A lone tyrosine sits among arginines and lysines on the helical face that this binder covers, offering an aromatic surface in a strongly positive neighborhood. The target is a histidine kinase from Hymenobacter, and the chain shown may be only one of its domains.

Target sequence: MALTSFAFQQARVKLVLFKSRLRSVLYGVREAEPELFSIRDNPLGQWIQATLKPALRASTDVRDLEHLVQQMLQTGQDLATRYSRGQIEESRADLELVNAFATQIEVVLTRLEAGVKLAA

That tyrosine is Tyr27. Around it lie target Arg21, Arg23 and Arg30, while Val13, Val16 and Leu17 form a greasier stretch further along. The binder is a 77-residue minibinder that meets this surface mainly with its second and third helices.

Starting design: MKSRKERLEERLKDFAERLRRLAKSNKDLRELFEEQEEEIEVLMKLLESTDDPNMGDWIEELEKDRLAIIEEVRRRR

Structures and effects alike are computed: each effect comes from how a structure prediction model scores the interface, and no experiment has confirmed any of them. Each mutant is compared with the current lead, which at first is the starting design.

## Mutant 1: positions 32 and 35

Problem: On binder helix 2, the mutations are leucine 32 to phenylalanine and glutamate 35 to serine. Leu32 only grazes target Arg23, while Glu35 forms a salt bridge with it. Can a larger ring make up for a lost charge?

Solution: The mutant is predicted to bind worse, and the current lead stays. The model settles on no reliable placement, so new contacts can't be read. Losing the negative charge facing Arg23 is a likely factor, though the two mutations can't be separated.

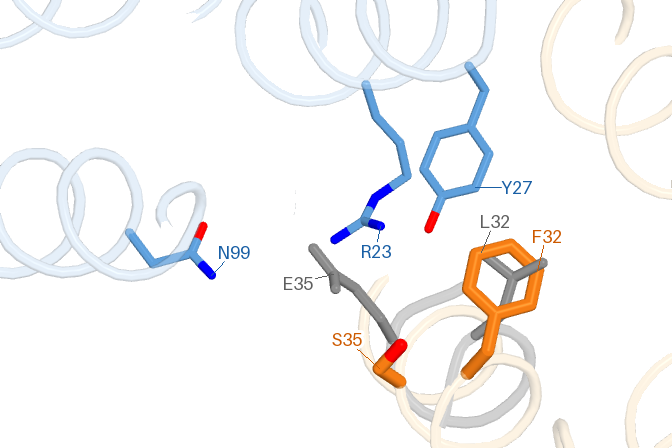
Leucine 32 to phenylalanine and glutamate 35 to serine, laid onto the earlier design's pose near target Arg23, Tyr27 and Asn99, with old side chains gray, new ones orange and target residues blue. In every panel, a dashed line is a polar contact in that particular model; a bond that most other predictions lack is treated as absent in the text.

## Mutant 2: position 35

Problem: Now glutamate 35 to tryptophan stands alone. The old side chain pairs its charge with target Arg23. Could a broad aromatic ring serve as well?

Solution: Weaker binding is predicted, and the current lead is kept. Again there is no dependable pose to inspect. Tryptophan is bulky and uncharged, so it probably can't replace the salt bridge.

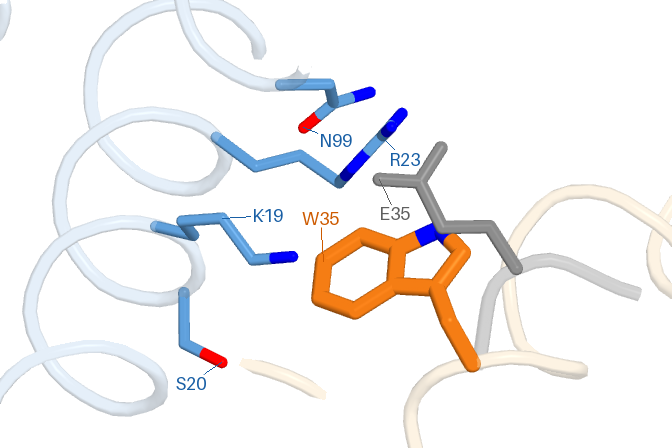
Glutamate 35 to tryptophan, with target Lys19, Ser20, Arg23 and Asn99.

## Mutant 3: position 61

Problem: On helix 3, the mutation is glutamate 61 to glutamine. Glu61 forms a salt bridge with target Arg21 and rests against Arg30. The new side chain has nearly the same shape but no charge. Does the charge matter?

Solution: The mutant is predicted to bind more weakly than the current lead, which remains in place. No trustworthy contacts emerge for Gln61. Because size hardly changes, the missing negative charge is the likeliest reason.

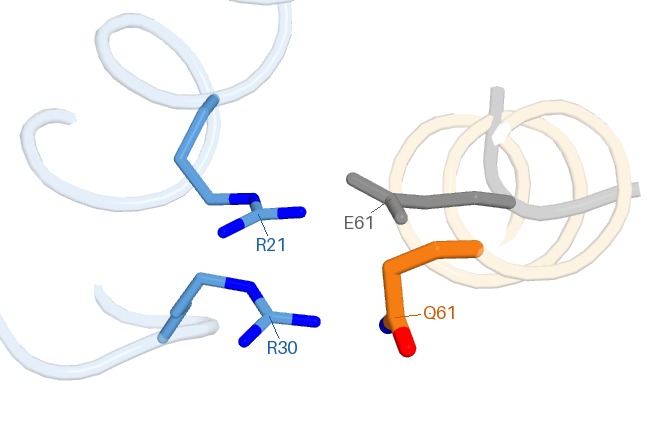
Glutamate 61 to glutamine, with target Arg21 and Arg30.

## Mutant 4: position 69

Problem: Isoleucine 69 to serine changes a helix 3 residue that packs against target Arg23, Tyr27 and Val29. What happens when a greasy side chain becomes small and polar?

Solution: Much worse binding is predicted, so the current lead stands. The model gives no firm position for Ser69. Serine offers far less nonpolar surface, which probably costs the packing around Tyr27.

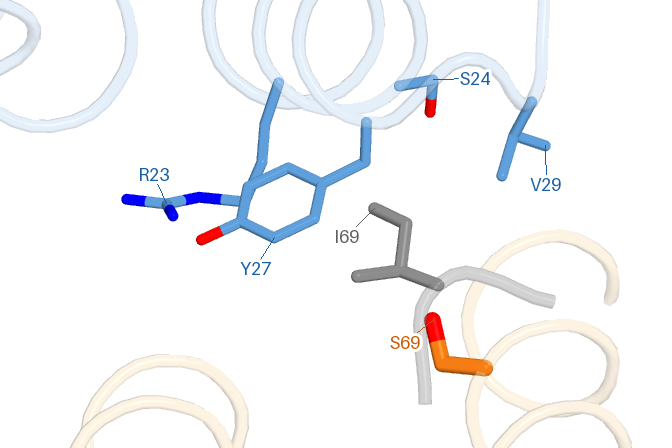
Isoleucine 69 to serine, laid onto the earlier design's pose, with target Arg23, Ser24, Tyr27 and Val29.

## Mutant 5: position 36

Problem: Glutamine 36 to methionine alters a helix 2 residue that has no lasting contact with the target. Is there something for a longer, greasier side chain to touch?

Solution: This mutant is predicted to bind better and becomes the current lead. Met36 now packs against target Arg23. Elsewhere, binder Leu32 reaches Tyr27, Leu62 meets Ser20, and Asp65 gains a salt bridge with Arg21. Methionine's flexible, nonpolar chain probably suits the carbon-rich part of the arginine side chain.

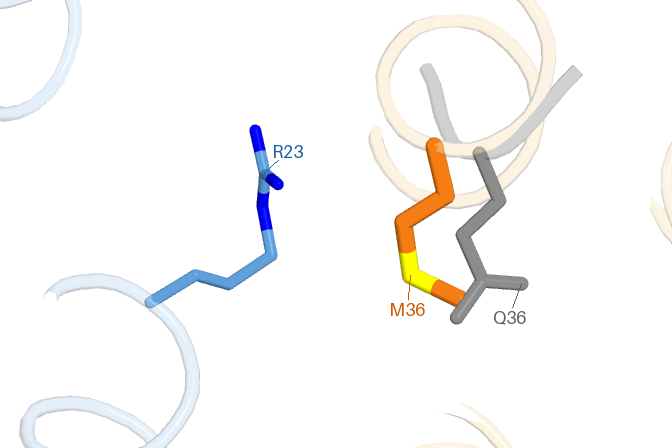
Glutamine 36 to methionine, with target Arg23.

## Mutant 6: positions 55 and 66

Problem: Two helix 3 mutations come together: methionine 55 to leucine and arginine 66 to glutamate. Met55 packs on target Val13, and Arg66 lies near Arg23, positive beside positive. What does the pair do?

Solution: The mutant is predicted to bind more tightly and is carried forward as the current lead. Leu55 still packs on Val13, while Glu66 makes only slight contact with Ser20 and Arg23. Some contacts made by binder Leu46 and Asp65 disappear. Replacing like charges with opposite ones may help, but the pair leaves the credit unassigned.

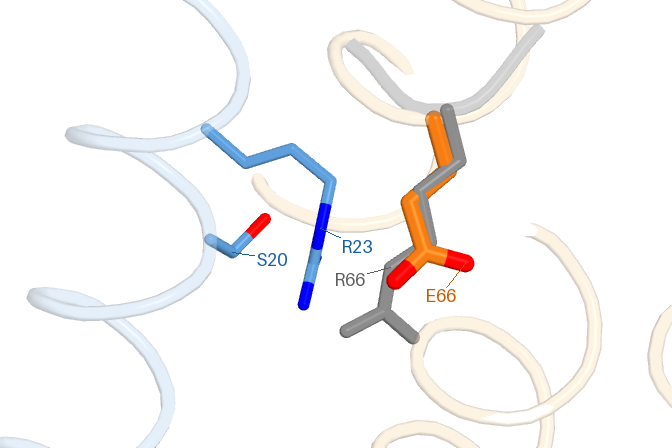
Arginine 66 to glutamate, with target Ser20 and Arg23.

## Mutant 7: position 62

Problem: Leucine 62 to isoleucine keeps the atom count and moves the branch. Leu62, on helix 3, packs on target Leu17 and Ser20. Can so small a change of shape register?

Solution: It does: tighter binding is predicted, and this mutant becomes the current lead. Ile62 keeps both contacts and adds Val16. Binder Glu39 also gains a salt bridge with Lys19, and Leu55 reaches Gln10, though Asp65 loses its bridge to Arg21. The different branching probably fits the nonpolar patch more fully.

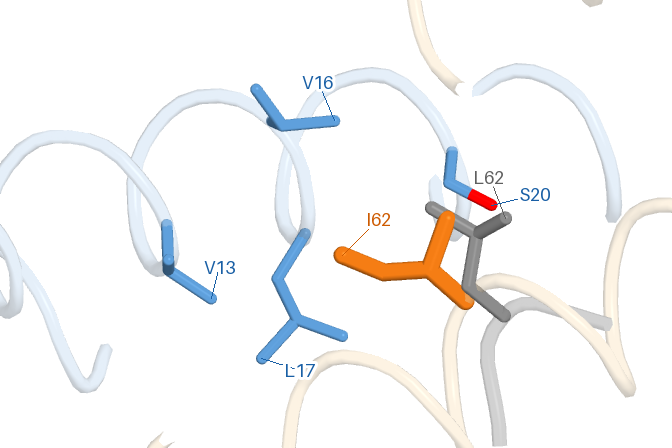
Leucine 62 to isoleucine, with target Val13, Val16, Leu17 and Ser20.

## Mutant 8: positions 58 and 69

Problem: The helix 3 mutations are tryptophan 58 to glutamine and isoleucine 69 to aspartate. Trp58 hydrogen-bonds to target Gln10 and packs on Val13, Lys14, Leu17 and Pro43; Ile69 packs on Arg23, Ser24 and Tyr27. Can polar contacts replace this packing?

Solution: The mutant is predicted to bind worse, and the current lead stays. Gln58 keeps only a hydrogen bond, to Lys14. Asp69 hydrogen-bonds to Ser24, forms a salt bridge with Arg30 and touches Val29, but binder Glu35 and Met36 lose their contacts with Arg23. The new polar contacts probably don't repay the lost nonpolar packing.

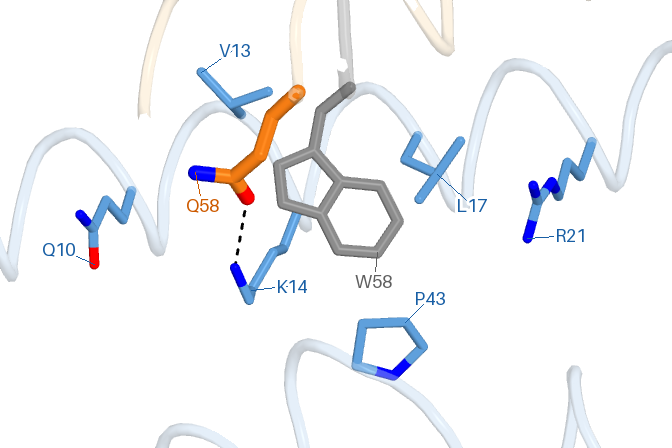
Tryptophan 58 to glutamine, with target Gln10, Val13, Lys14, Leu17, Arg21 and Pro43.

## Mutant 9: position 76

Problem: Arginine 76 to methionine removes a positive charge near the end of helix 3. Arg76 sits close to target Arg92, an apparently unfavorable pairing. Is removing it a relief?

Solution: No: much weaker binding is predicted, and the current lead is unchanged. Met76 finds no lasting contact. The listed contacts don't explain the size of the loss.

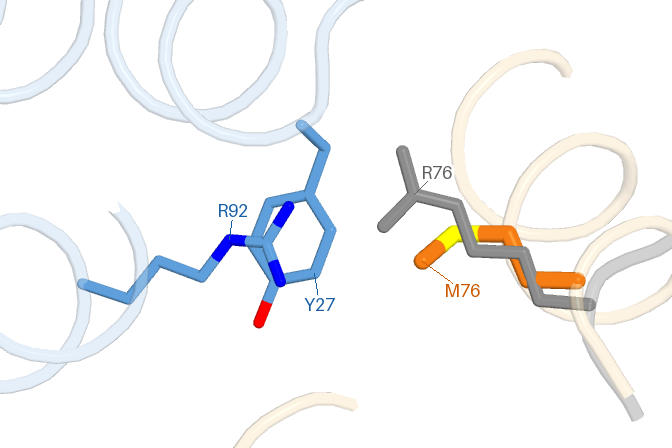
Arginine 76 to methionine, with target Tyr27 and Arg92.

## Mutant 10: positions 58 and 69

Problem: Tryptophan 58 to leucine and isoleucine 69 to leucine keep both positions greasy. The old residues touch the same target groups as in mutant 8. Is nonpolar character enough?

Solution: The pair is predicted to bind more weakly, leaving the current lead in place. Leu58 holds only Val13 and Lys14, and Leu69 holds Arg23 and Tyr27 but not Ser24. New polar contacts from binder Asp65, Glu66 and Arg76 don't rescue it. Reduced packing is a plausible reason, shared between two mutations.

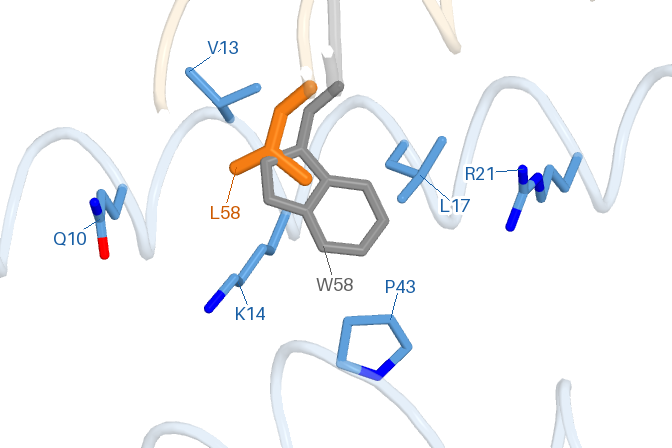
Tryptophan 58 to leucine, with target Gln10, Val13, Lys14, Leu17, Arg21 and Pro43.

## Mutant 11: positions 42 and 46

Problem: On helix 2, the mutations are valine 42 to threonine and leucine 46 to valine. Val42 grazes target Val16; Leu46 packs on Gln9, Arg12 and Val13. How much does trimming this edge matter?

Solution: Binding is predicted to be about the same, and the current lead is retained. Thr42 packs on Val16, while Val46 keeps Gln9 and Val13 but drops Arg12. The changes in size are small, which may be why the surface tolerates them.

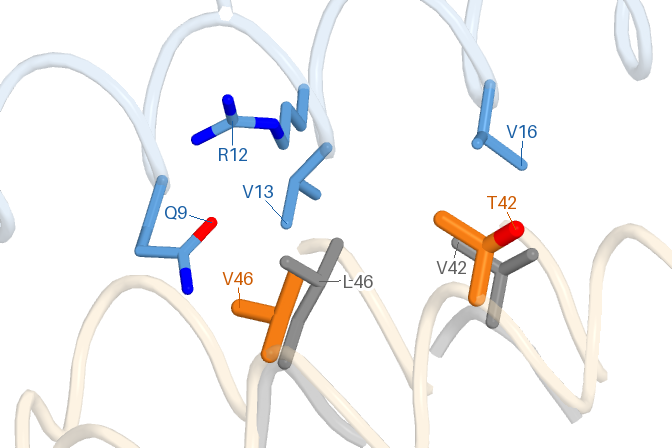
Leucine 46 to valine and valine 42 to threonine, with target Gln9, Arg12, Val13 and Val16.

## Mutant 12: positions 49 and 58

Problem: Serine 49 to lysine, at the end of helix 2, joins tryptophan 58 to leucine. Ser49 hydrogen-bonds to target Gln9, and Trp58 has the broad contacts described before. Does a long, positive side chain help here?

Solution: This mutant is predicted to bind worse, so the current lead stays. Lys49 packs on Gln9 without the hydrogen bond, and Leu58 again keeps Val13 and Lys14. Adding positive charge to face a largely positive site is a possible drawback, but the pair doesn't isolate it.

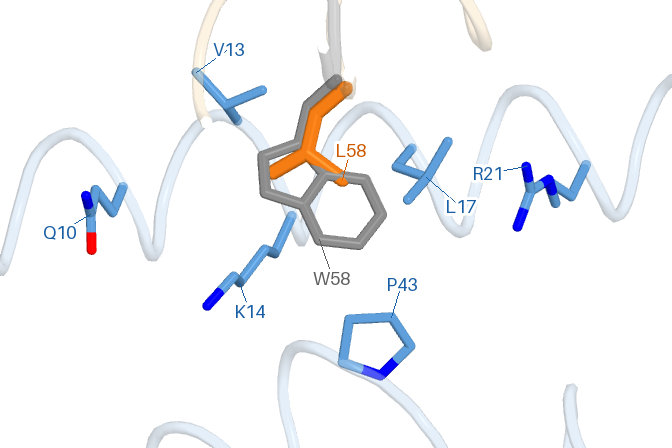
Tryptophan 58 to leucine in the mutant that also carries lysine 49, with target Gln10, Val13, Lys14, Leu17, Arg21 and Pro43.

## Mutant 13: positions 36 and 50

Problem: Methionine 36 to serine comes with threonine 50 to valine, in the loop after helix 2. Met36 packs on target Arg23 and Thr50 on Phe6. Can a greasier loop offset a smaller helix residue?

Solution: Much weaker binding is predicted, and the current lead holds. Ser36 hardly reaches Arg23, although Val50 packs on both Phe6 and Gln9 and binder Glu66 gains a salt bridge with Arg23. The lost methionine packing is the likelier cause, since the loop gains contact, but this remains an inference from a pair.

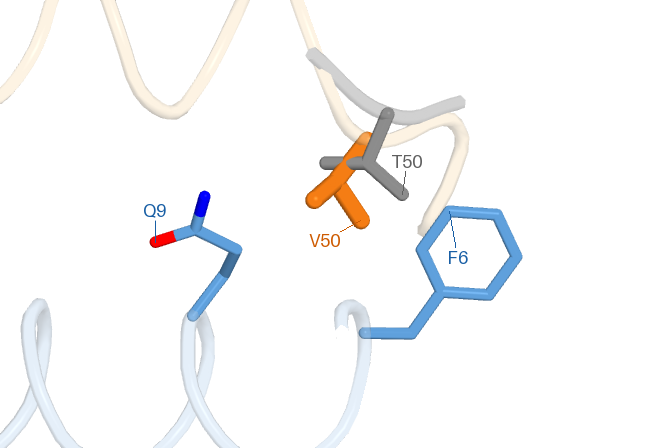
Threonine 50 to valine, with target Phe6 and Gln9.

## Mutant 14: positions 65 and 73

Problem: On helix 3, aspartate 65 to glutamate lengthens an acid, and valine 73 to isoleucine enlarges a greasy residue. Asp65 hydrogen-bonds to target Ser20 and bridges to Arg30; Val73 packs on Tyr27. Is extra reach useful?

Solution: The mutant is predicted to bind about as well as the current lead, which is kept. Glu65 retains the Arg30 bridge, shifts its hydrogen bond to Ser24 and packs on Arg21, while Ile73 loses steady contact. Keeping the acid's charge may explain the tolerance.

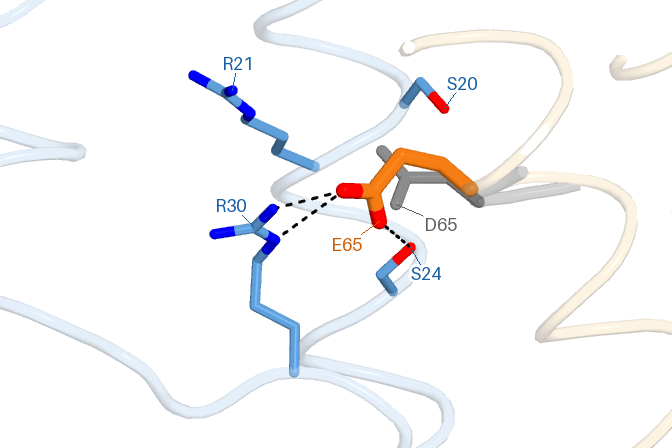
Aspartate 65 to glutamate, with target Ser20, Arg21, Ser24 and Arg30.

## Mutant 15: positions 43 and 62

Problem: Leucine 43 to aspartate and isoleucine 62 to glutamate place acids on both helices. Leu43 packs on target Val16; Ile62 packs on Val16, Leu17 and Ser20. With Arg23 nearby, can charge replace grease?

Solution: Far worse binding is predicted, and the current lead remains. Both acids form salt bridges with Arg23, but the binder adopts a different pose. Charged groups are probably poor replacements for nonpolar ones beside Val16 and Leu17.

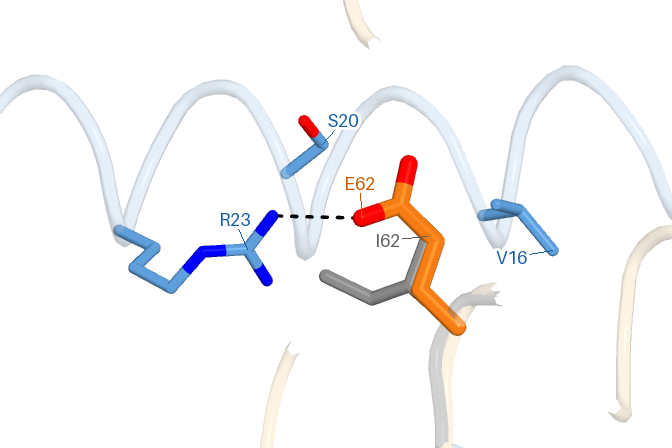
Isoleucine 62 to glutamate, with the old binder laid onto the new pose and target Val16, Ser20 and Arg23 shown.

## Mutant 16: positions 65 and 66

Problem: Aspartate 65 to asparagine removes a charge, while glutamate 66 to aspartate shortens an acid. Asp65 contacts target Ser20 and Arg30; Glu66 only brushes Ser20 and Arg23. Which matters more, charge or reach?

Solution: Neither shows a clear effect: predicted binding is about level, and the current lead stays. Asn65 keeps the Ser20 hydrogen bond but not the Arg30 bridge, and Asp66 makes the same light contacts. Binder Glu61 now bridges to Arg30, which may compensate.

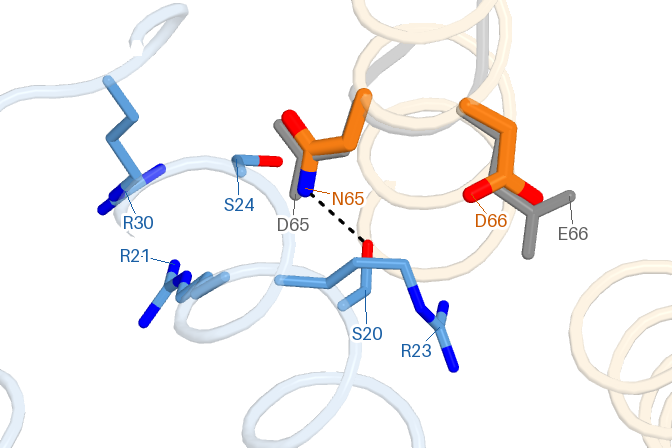
Aspartate 65 to asparagine and glutamate 66 to aspartate, with target Ser20, Arg21, Arg23, Ser24 and Arg30.

## Mutant 17: position 58

Problem: Tryptophan 58 to leucine is now tested alone. Trp58 hydrogen-bonds to target Gln10 and packs on Val13, Lys14, Leu17 and Pro43. Is the large ring essential?

Solution: The mutant is predicted to bind about equally well, and the current lead is retained. Leu58 packs only on Val13 and Lys14, yet that nonpolar contact may suffice. The losses in mutants 10 and 12 therefore point toward their partner mutations, or toward the combinations.

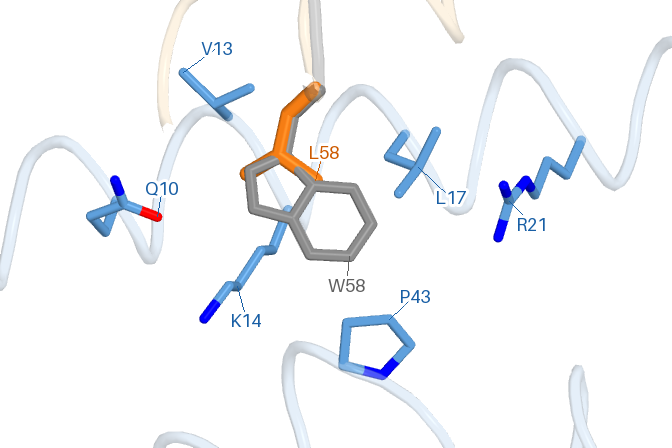
Tryptophan 58 to leucine alone, with target Gln10, Val13, Lys14, Leu17, Arg21 and Pro43.

## Mutant 18: position 76

Problem: Arginine 76 to phenylalanine again removes the charge near target Arg92, this time adding an aromatic ring. Can the ring find a partner?

Solution: Weaker binding is predicted, and the current lead stays. Phe76 makes no steady contact. As with methionine here, the contacts leave the loss unexplained.

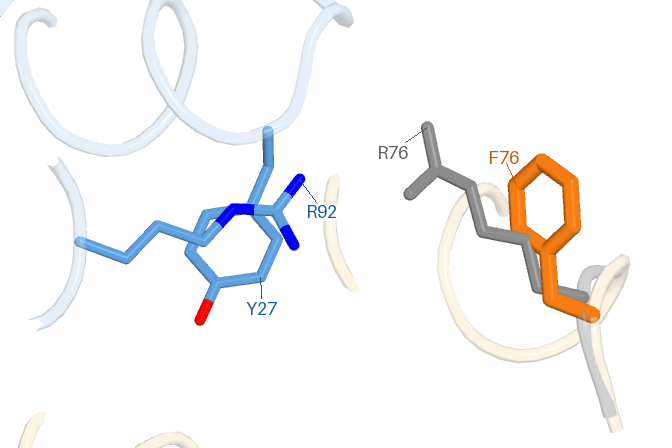
Arginine 76 to phenylalanine, with target Tyr27 and Arg92.

## The final design and what the target wants

The overall best is the lead from mutant 7, carrying methionine 36, leucine 55, isoleucine 62 and glutamate 66. It is predicted to bind much better than the starting design, and the model is confident in its pose.

Final design: MKSRKERLEERLKDFAERLRRLAKSNKDLRELFEEMEEEIEVLMKLLESTDDPNLGDWIEEIEKDELAIIEEVRRRR

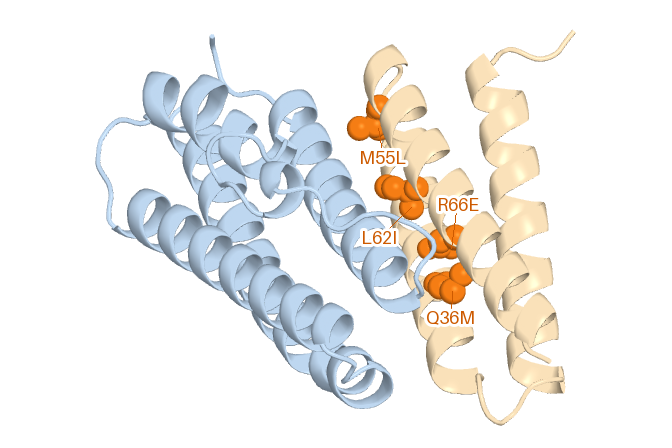
The whole final complex, with the target pale blue, the binder pale orange and the side chains that differ from the start as orange spheres.

The predictions favor acids facing the target's arginines: glutamate at binder positions 35 and 61, where uncharged replacements lose. An acid at 66 also looks suitable, though its arrival coincides with leucine 55. Position 65 is more forgiving, at least in the pairs tried.

Between the charges, they favor nonpolar side chains: methionine at 36 against Arg23, isoleucine at 62 against Val16 and Leu17, and isoleucine at 69 beside Tyr27. Serine at 69 is costly by itself; the evidence against aspartate or leucine there comes from pairs. Position 58 accepts leucine in place of tryptophan, and modest trimming at 42 and 46 is tolerated.

What to avoid is polar or charged replacement in the greasy stretch and loss of the acids at 35 and 61. Arginine 76 is best left alone, even though its contacts don't say why.